The binder covers a mostly helical surface of the phage gp6-like head-tail connector protein, where hydrophobic and charged side chains lie beside an acidic loop. It is a 77-residue minibinder that meets this target with two helices.

Target sequence: MTPELLKYCKILLRQAKTEAFDEEIKSLIDACLLDLRISGVEKLDDELIKRAVGIYVKAHFGSENPDRDGLIECYTALKIHLALSEKYGDELPHEKISGN

Starting binder sequence: SRALTQRKMRMTRRMLAHVRGQQRVGRRALRRVRALGDKAPDLAKKLELQLNDDSRQERLLTQILGELQAEDAALAQ

A model of the two together, with the target as the first chain:
């Protein structure tokens, strides 16, 4: 989690002028980055990744969000796309030196 | 290529296994919260939402795996 990512997510959530929700937002960012890593997304430092984190945080921030299900569907599709891509996903194609 | 398709199949199966593990943990947690009666209704609701998200993800991954399996079969011939 980086200060730039926190700033981006705060702007997206319209919380840029307060620190009151910073710990919740940081927790959501960290949860998203972990979910991406577990899913096989290895390149976590560019604009498409930042967009995925923003969608995830927007979906989960607060208690009731009428857009939540649509945002989760969008995040899920993007995560899978990233994990399966050669640029963002696991670099080993099919034969691994480290074995099974 | 077939090698790329097979890589995607392995990744998709790994993601499915993770989601199914999350569902098992979530179902156990929800049973425990419900056994407390209505002492923690907000927690029960959160667990239900998470399980719904997991189920949505599982359905998409299952569809993708089926498509990849068909692609792999076609590339084998």
């Amino acid at each position: 989690m980086t200060p730039e990512l926190l700033k981006y997510c705060k702007i997206l959530l319209r919380q840029a002028k307060t620190e009151a929700f910073d710990e919740e937002i940081k927790s959501l960012i960290d949860a998203c980055l972990l979910d991406l890593r577990i899913s096989g997304v290895e390149k976590l430092d560019d604009e498409l990744i930042k967009r995925a984190v923003g969608i995830y945080v927007k979906a989960h921030f607060g208690s009731e969000n009428p857009d939540r299900d649509g945002l989760i569907e969008c995040y899920t599709a993007l995560k899978i796309h990233l994990a399966l891509s050669e640029k963002y996903g696991d670099e080993l194609p099919h034969e691994k030196i480290s074995g099974n | 290529s077939r090698a790329l398709t097979q890589r995607k199949m392995r990744m998709t199966r790994r993601m499915l296994a993770h989601v199914r593990g999350q569902q098992r943990v979530g179902r156990r947690a929800l049973r425990r919260v419900r056994a407390l009666g209505d002492k923690a209704p907000d927690l029960a609701k959160k667990l239900e939402l998470q399980l719904n998200d997991d189920s949505r993800q599982e359905r998409l991954l299952t569809q993708i795996l089926g498509e990849l399996q068909a692609e792999d079969a076609a590339l084998a011939q």

All structures and binding effects described here are computed, and none was measured in an experiment. Each variant mutates the parent sequence, meaning the best binder so far, which stays unchanged unless a mutation is carried forward.

## Variant 1

Arg7, in the binder's first helix, hydrogen-bonds to the backbone of target Leu84 and Asp90. What does Arg7Ile do?

Prediction: The mutation is predicted to impair binding severely. No reliable bound pose emerges, plausibly because isoleucine's side chain cannot donate hydrogen bonds.

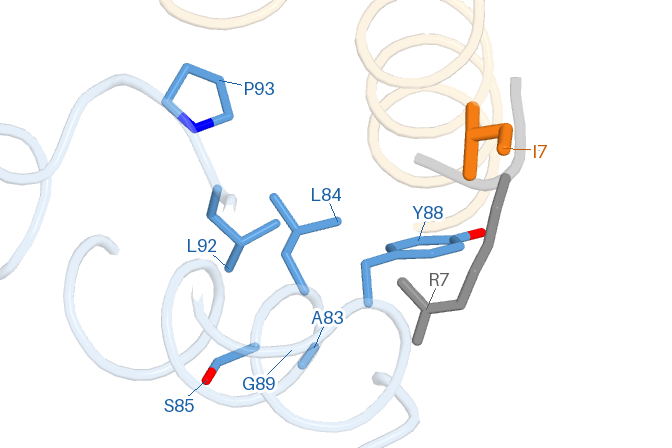
Arg7Ile near target Ala83, Leu84 and Leu92, with the old side chain gray, the new one orange and target residues blue. These views use one predicted model apiece and draw its polar contacts as dashes; the text counts only contacts that most of the models share.

## Variant 2

Met15, in the first helix, rests against target Ser39, Ile80 and Ala83. How does Met15Gln fare?

Prediction: Predicted affinity falls steeply, and the binder's placement becomes uncertain. A polar amide probably suits this largely hydrophobic patch poorly.

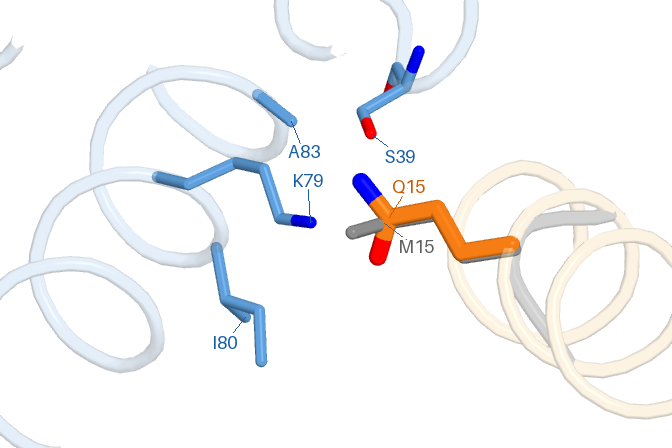
Met15Gln, laid onto the parent's pose, near target Ser39, Ile80 and Ala83.

## Variant 3

Asp53, in the second helix, forms a salt bridge with target Arg68, touches Ile72 and lies near the like-charged Asp69. What follows from Asp53Gln?

Prediction: It is predicted to be very damaging. No dependable complex is modelled, suggesting that the attraction to Arg68 outweighs any repulsion from Asp69.

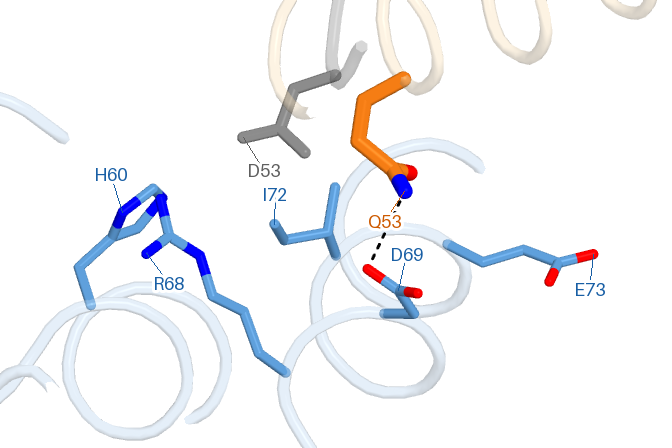
Asp53Gln beside target Arg68, Asp69 and Ile72.

## Variant 4

Ala3, early in the first helix, has no stable target contact. What is the effect of Ala3Val?

Prediction: The mutation is predicted to be tolerated, without clear gain, and is not kept. Valine grazes target Glu95 and binder Arg7 reaches target Leu92, contacts apparently too marginal to matter.

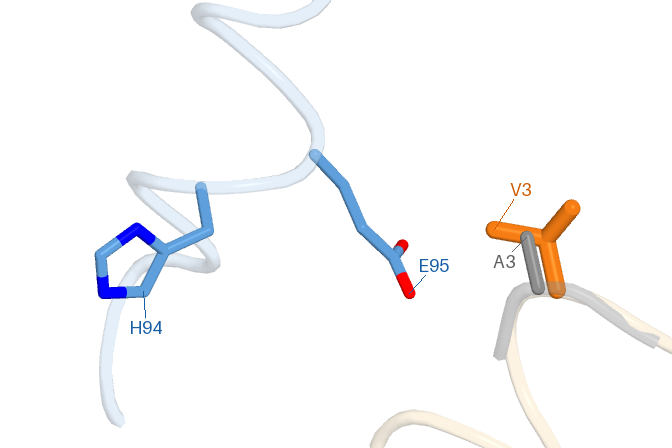
Ala3Val near target His94 and Glu95.

## Variant 5

Arg7Leu replaces the arginine bonded to the target backbone at Leu84 and Asp90. How does leucine compare?

Prediction: Leucine is predicted to be very harmful, leaving no convincing pose. Its shape differs from isoleucine's, but the likely problem is again the missing hydrogen bonds.

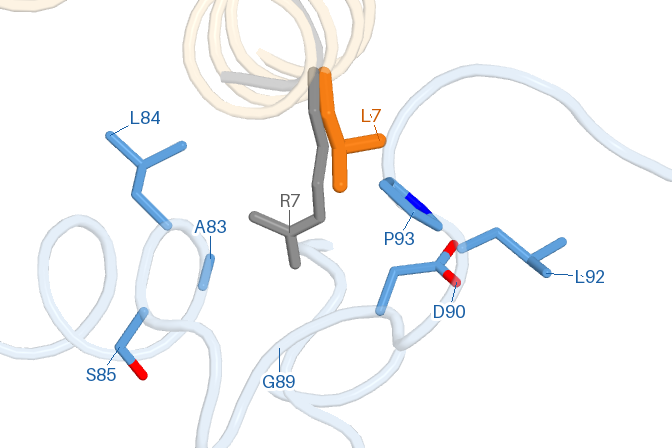
Arg7Leu, laid onto the parent's pose, near target Leu84, Asp90 and Leu92.

## Variant 6

Gln57, in the second helix, touches target Thr76 and hydrogen-bonds to Lys79. What happens with Gln57Glu?

Prediction: Predicted affinity rises sharply, and the mutation is carried forward. Glutamate keeps the Thr76 contact and forms a salt bridge with Lys79, while binder Leu60 gains contact with target Ala77. Adding a complementary charge with almost no change in shape probably explains the benefit.

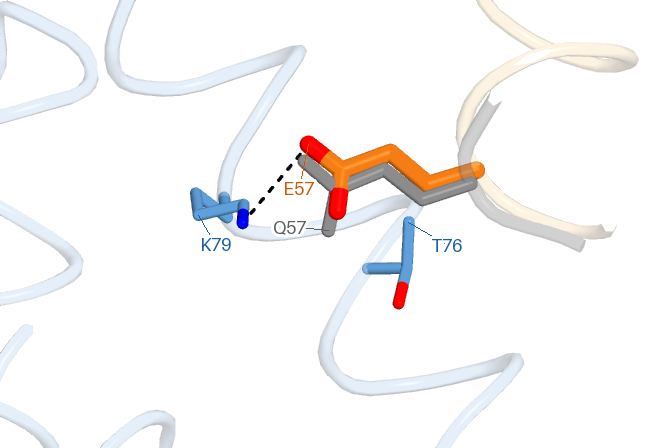
Gln57Glu beside target Thr76 and Lys79.

## Variant 7

Binder Asp53 still pairs with target Arg68 and touches Ile72. What does Asp53Ser do?

Prediction: Serine is predicted to impair binding greatly. It retains the Ile72 contact and hydrogen-bonds to Arg68, but a neutral hydroxyl seems a poor substitute for a charged carboxylate.

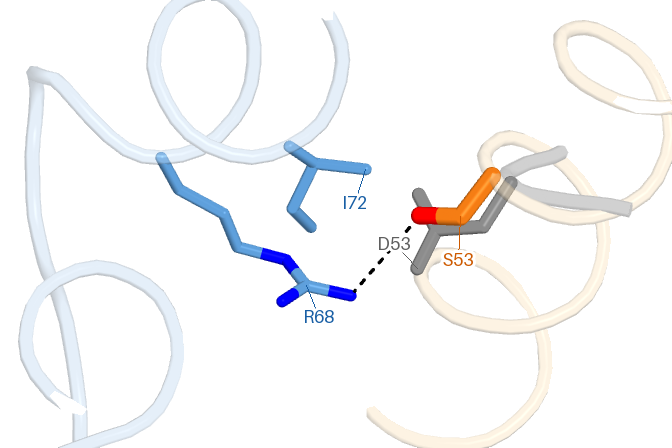
Asp53Ser beside target Arg68 and Ile72.

## Variant 8

In the current parent sequence, Arg10 of the first helix makes no lasting target contact. How does Arg10Val fare?

Prediction: Predicted affinity falls. Valine does lie against target Leu92, so the contacts do not explain the loss.

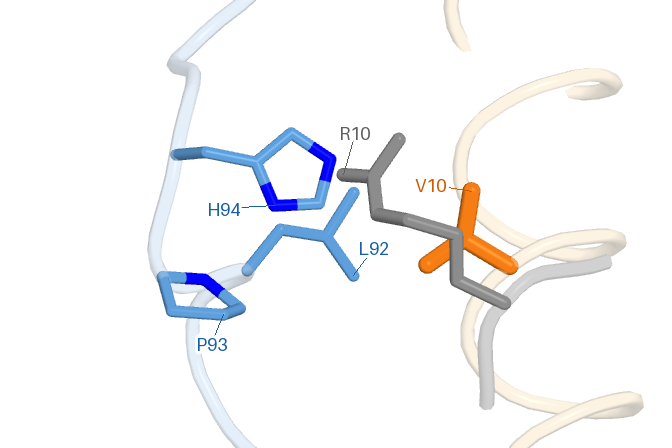
Arg10Val near target Leu92, Pro93 and His94.

## Variant 9

Binder Glu57 touches target Thr76 and pairs with Lys79. What follows from Glu57Arg?

Prediction: The charge reversal is predicted to be highly damaging, and the binder cannot be placed reliably. Repulsion from Lys79 would fit the order seen here, with negative ahead of neutral and positive faring poorly.

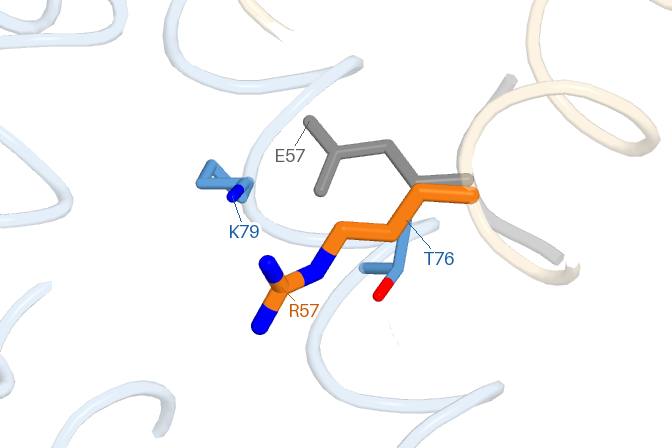
Glu57Arg beside target Thr76 and Lys79.

## Variant 10

Binder Met15 now contacts target Ser39, Ile80, Ala83 and Leu84. What is the effect of Met15Ser?

Prediction: Predicted affinity falls a long way, with no trustworthy pose. Both small serine and larger glutamine do badly, which suggests a need for nonpolar bulk.

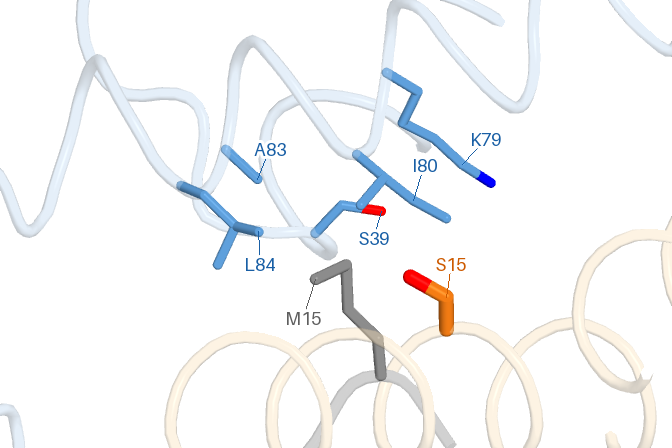
Met15Ser near target Ser39, Ile80, Ala83 and Leu84.

## Variant 11

Arg56, in the second helix, forms a salt bridge with target Asp69. What happens with Arg56Ile?

Prediction: The mutation is predicted to improve binding and joins the parent sequence. Isoleucine lies against target Ile72 and Glu73. Binder Asn52 now hydrogen-bonds to target Asp69, and binder Arg59 pairs with target Glu73. Binder Leu60 trades target Ile80 for Thr76, while binder Met15 loses target Leu84. Nonpolar packing and the neighbours' new polar contacts probably more than repay the lost salt bridge.

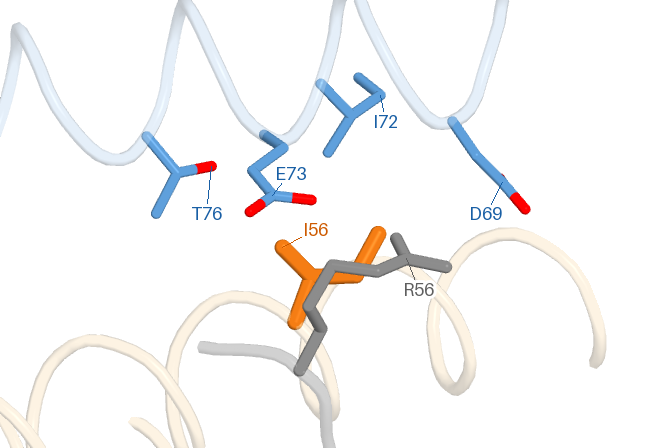
Arg56Ile beside target Asp69, Ile72 and Glu73.

## Variant 12

Binder Arg7 now hydrogen-bonds to the target backbone at Asp90. How does Arg7Thr compare?

Prediction: Threonine is predicted to be severely harmful. It touches target Leu92 but, despite its hydroxyl, appears too short to make arginine's backbone bond.

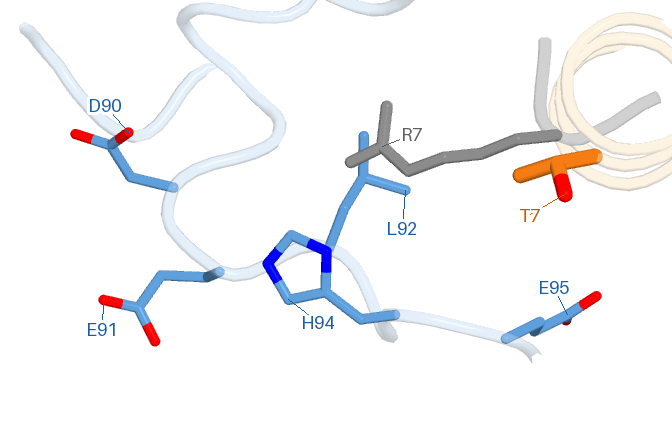
Arg7Thr near target Asp90, Glu91 and Leu92.

## Variant 13

Asp53Ile replaces the aspartate that pairs with target Arg68 next to Asp69 and Ile72. What is the result?

Prediction: It is predicted to impair binding, though less than glutamine or serine did in their parents. Isoleucine keeps the Ile72 contact but not the salt bridge. All three substitutions remove the negative charge, the likely common cause.

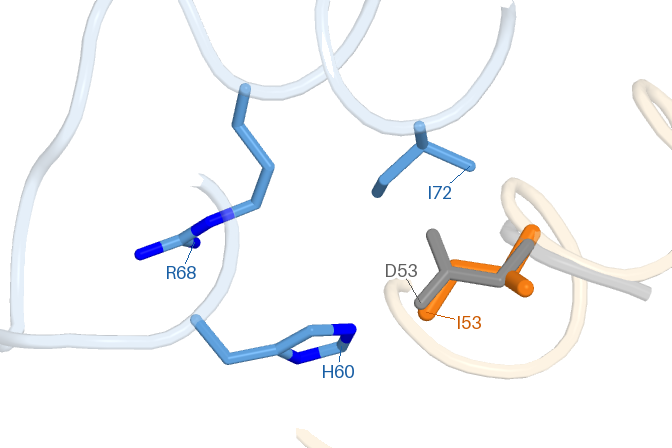
Asp53Ile near target His60, Arg68 and Ile72.

## Variant 14

Asn52, in the second helix, hydrogen-bonds to target Asp69. What does Asn52Asp do?

Prediction: Predicted affinity falls. The new aspartate holds no stable contact, and binder Lys8 loses touch with target Leu84. Swapping a hydrogen-bond donor for a negative charge probably turns attraction to Asp69 into repulsion.

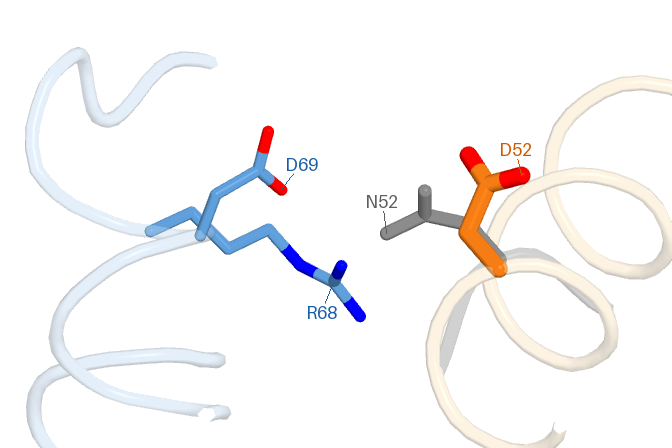
Asn52Asp near target Arg68 and Asp69.

## Variant 15

Gln6, in the first helix, has no persistent partner on the target. What follows from Gln6Arg?

Prediction: The mutation is predicted to be harmless but offers no clear advantage, so it is left out. Arginine also finds no partner, which may explain the lack of effect, although binder Met15 exchanges target Ile80 for Leu84.

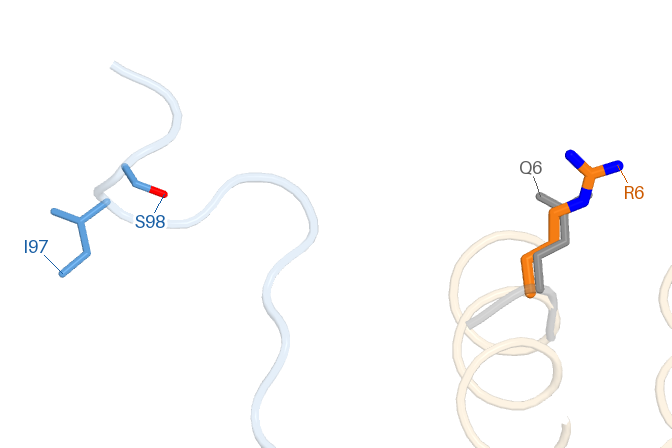
Gln6Arg with target Ile97 and Ser98.

## Variant 16

Leu49, in the second helix, leans on target Arg68. How does Leu49Glu fare?

Prediction: Glutamate is predicted to be damaging. It still touches Arg68 but forms no salt bridge, so it may give up nonpolar packing without compensation. Opposite charges need suitable geometry to pair.

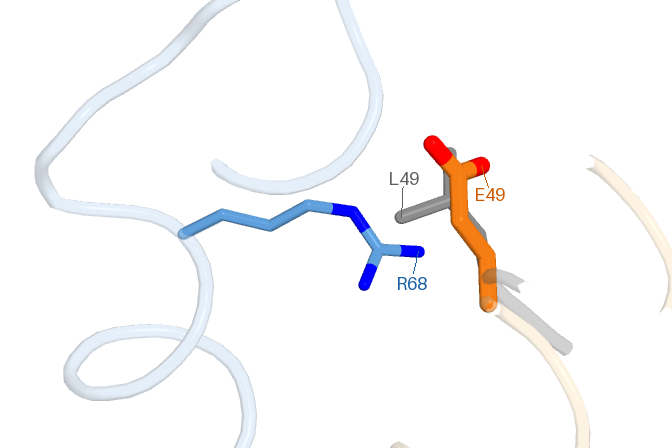
Leu49Glu beside target Arg68.

## Variant 17

Met11, in the first helix, only brushes target Ala83, Leu84 and Asp90. What happens with Met11Lys?

Prediction: Lysine is predicted to be advantageous and is carried forward. It hydrogen-bonds to the backbone of target Ala83 and Asp90, forms a salt bridge with Asp90, and lies along Leu84 and Leu92. Binder Met15 shifts from target Ile80 to Leu84. A hydrocarbon stem with a positive tip seems well matched to this mixed site.

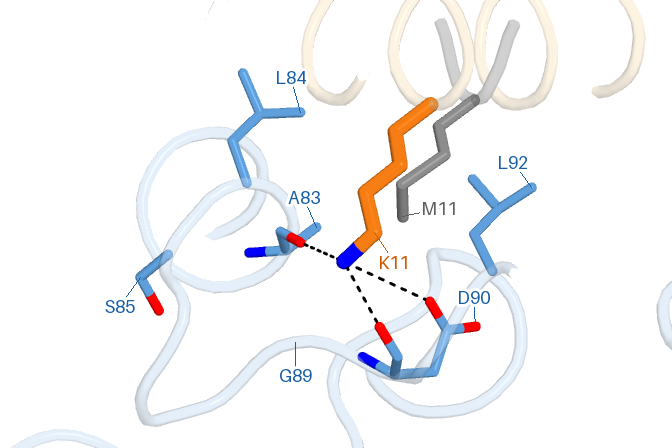
Met11Lys among target Ala83, Leu84, Asp90 and Leu92.

## The final design

The best design combines Gln57Glu, Arg56Ile and Met11Lys. Its modelled interface is confident, and it is predicted to bind far better than the starting binder.

Final binder sequence: SRALTQRKMRKTRRMLAHVRGQQRVGRRALRRVRALGDKAPDLAKKLELQLNDDSIEERLLTQILGELQAEDAALAQ

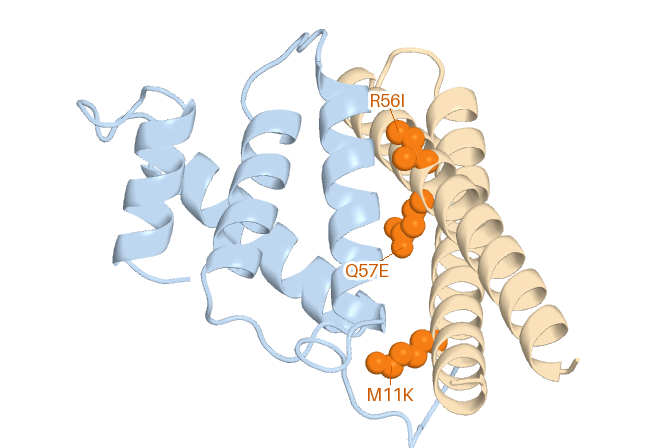
The final complex, with the target pale blue, the binder pale orange and side chains that differ from the start as orange spheres.

## What the target favors

On the binder's first helix, the predictions favor long, positive hydrogen-bond donors, Arg7 and Lys11, facing the target loop around Asp90. They also favor nonpolar Met15 against the patch around target Ala83. On the second helix, they favor acidic Asp53 and Glu57 opposite target Arg68 and Lys79, hydrophobic Ile56 on target Ile72, and neutral Asn52 beside target Asp69.

The predictions argue against short or hydrophobic residues at binder position 7, polar ones at 15, loss of the negative charge at 53, a positive charge at 57, and acids at 49 or 52. Arginine is also preferred to valine at 10, for reasons the contacts leave open.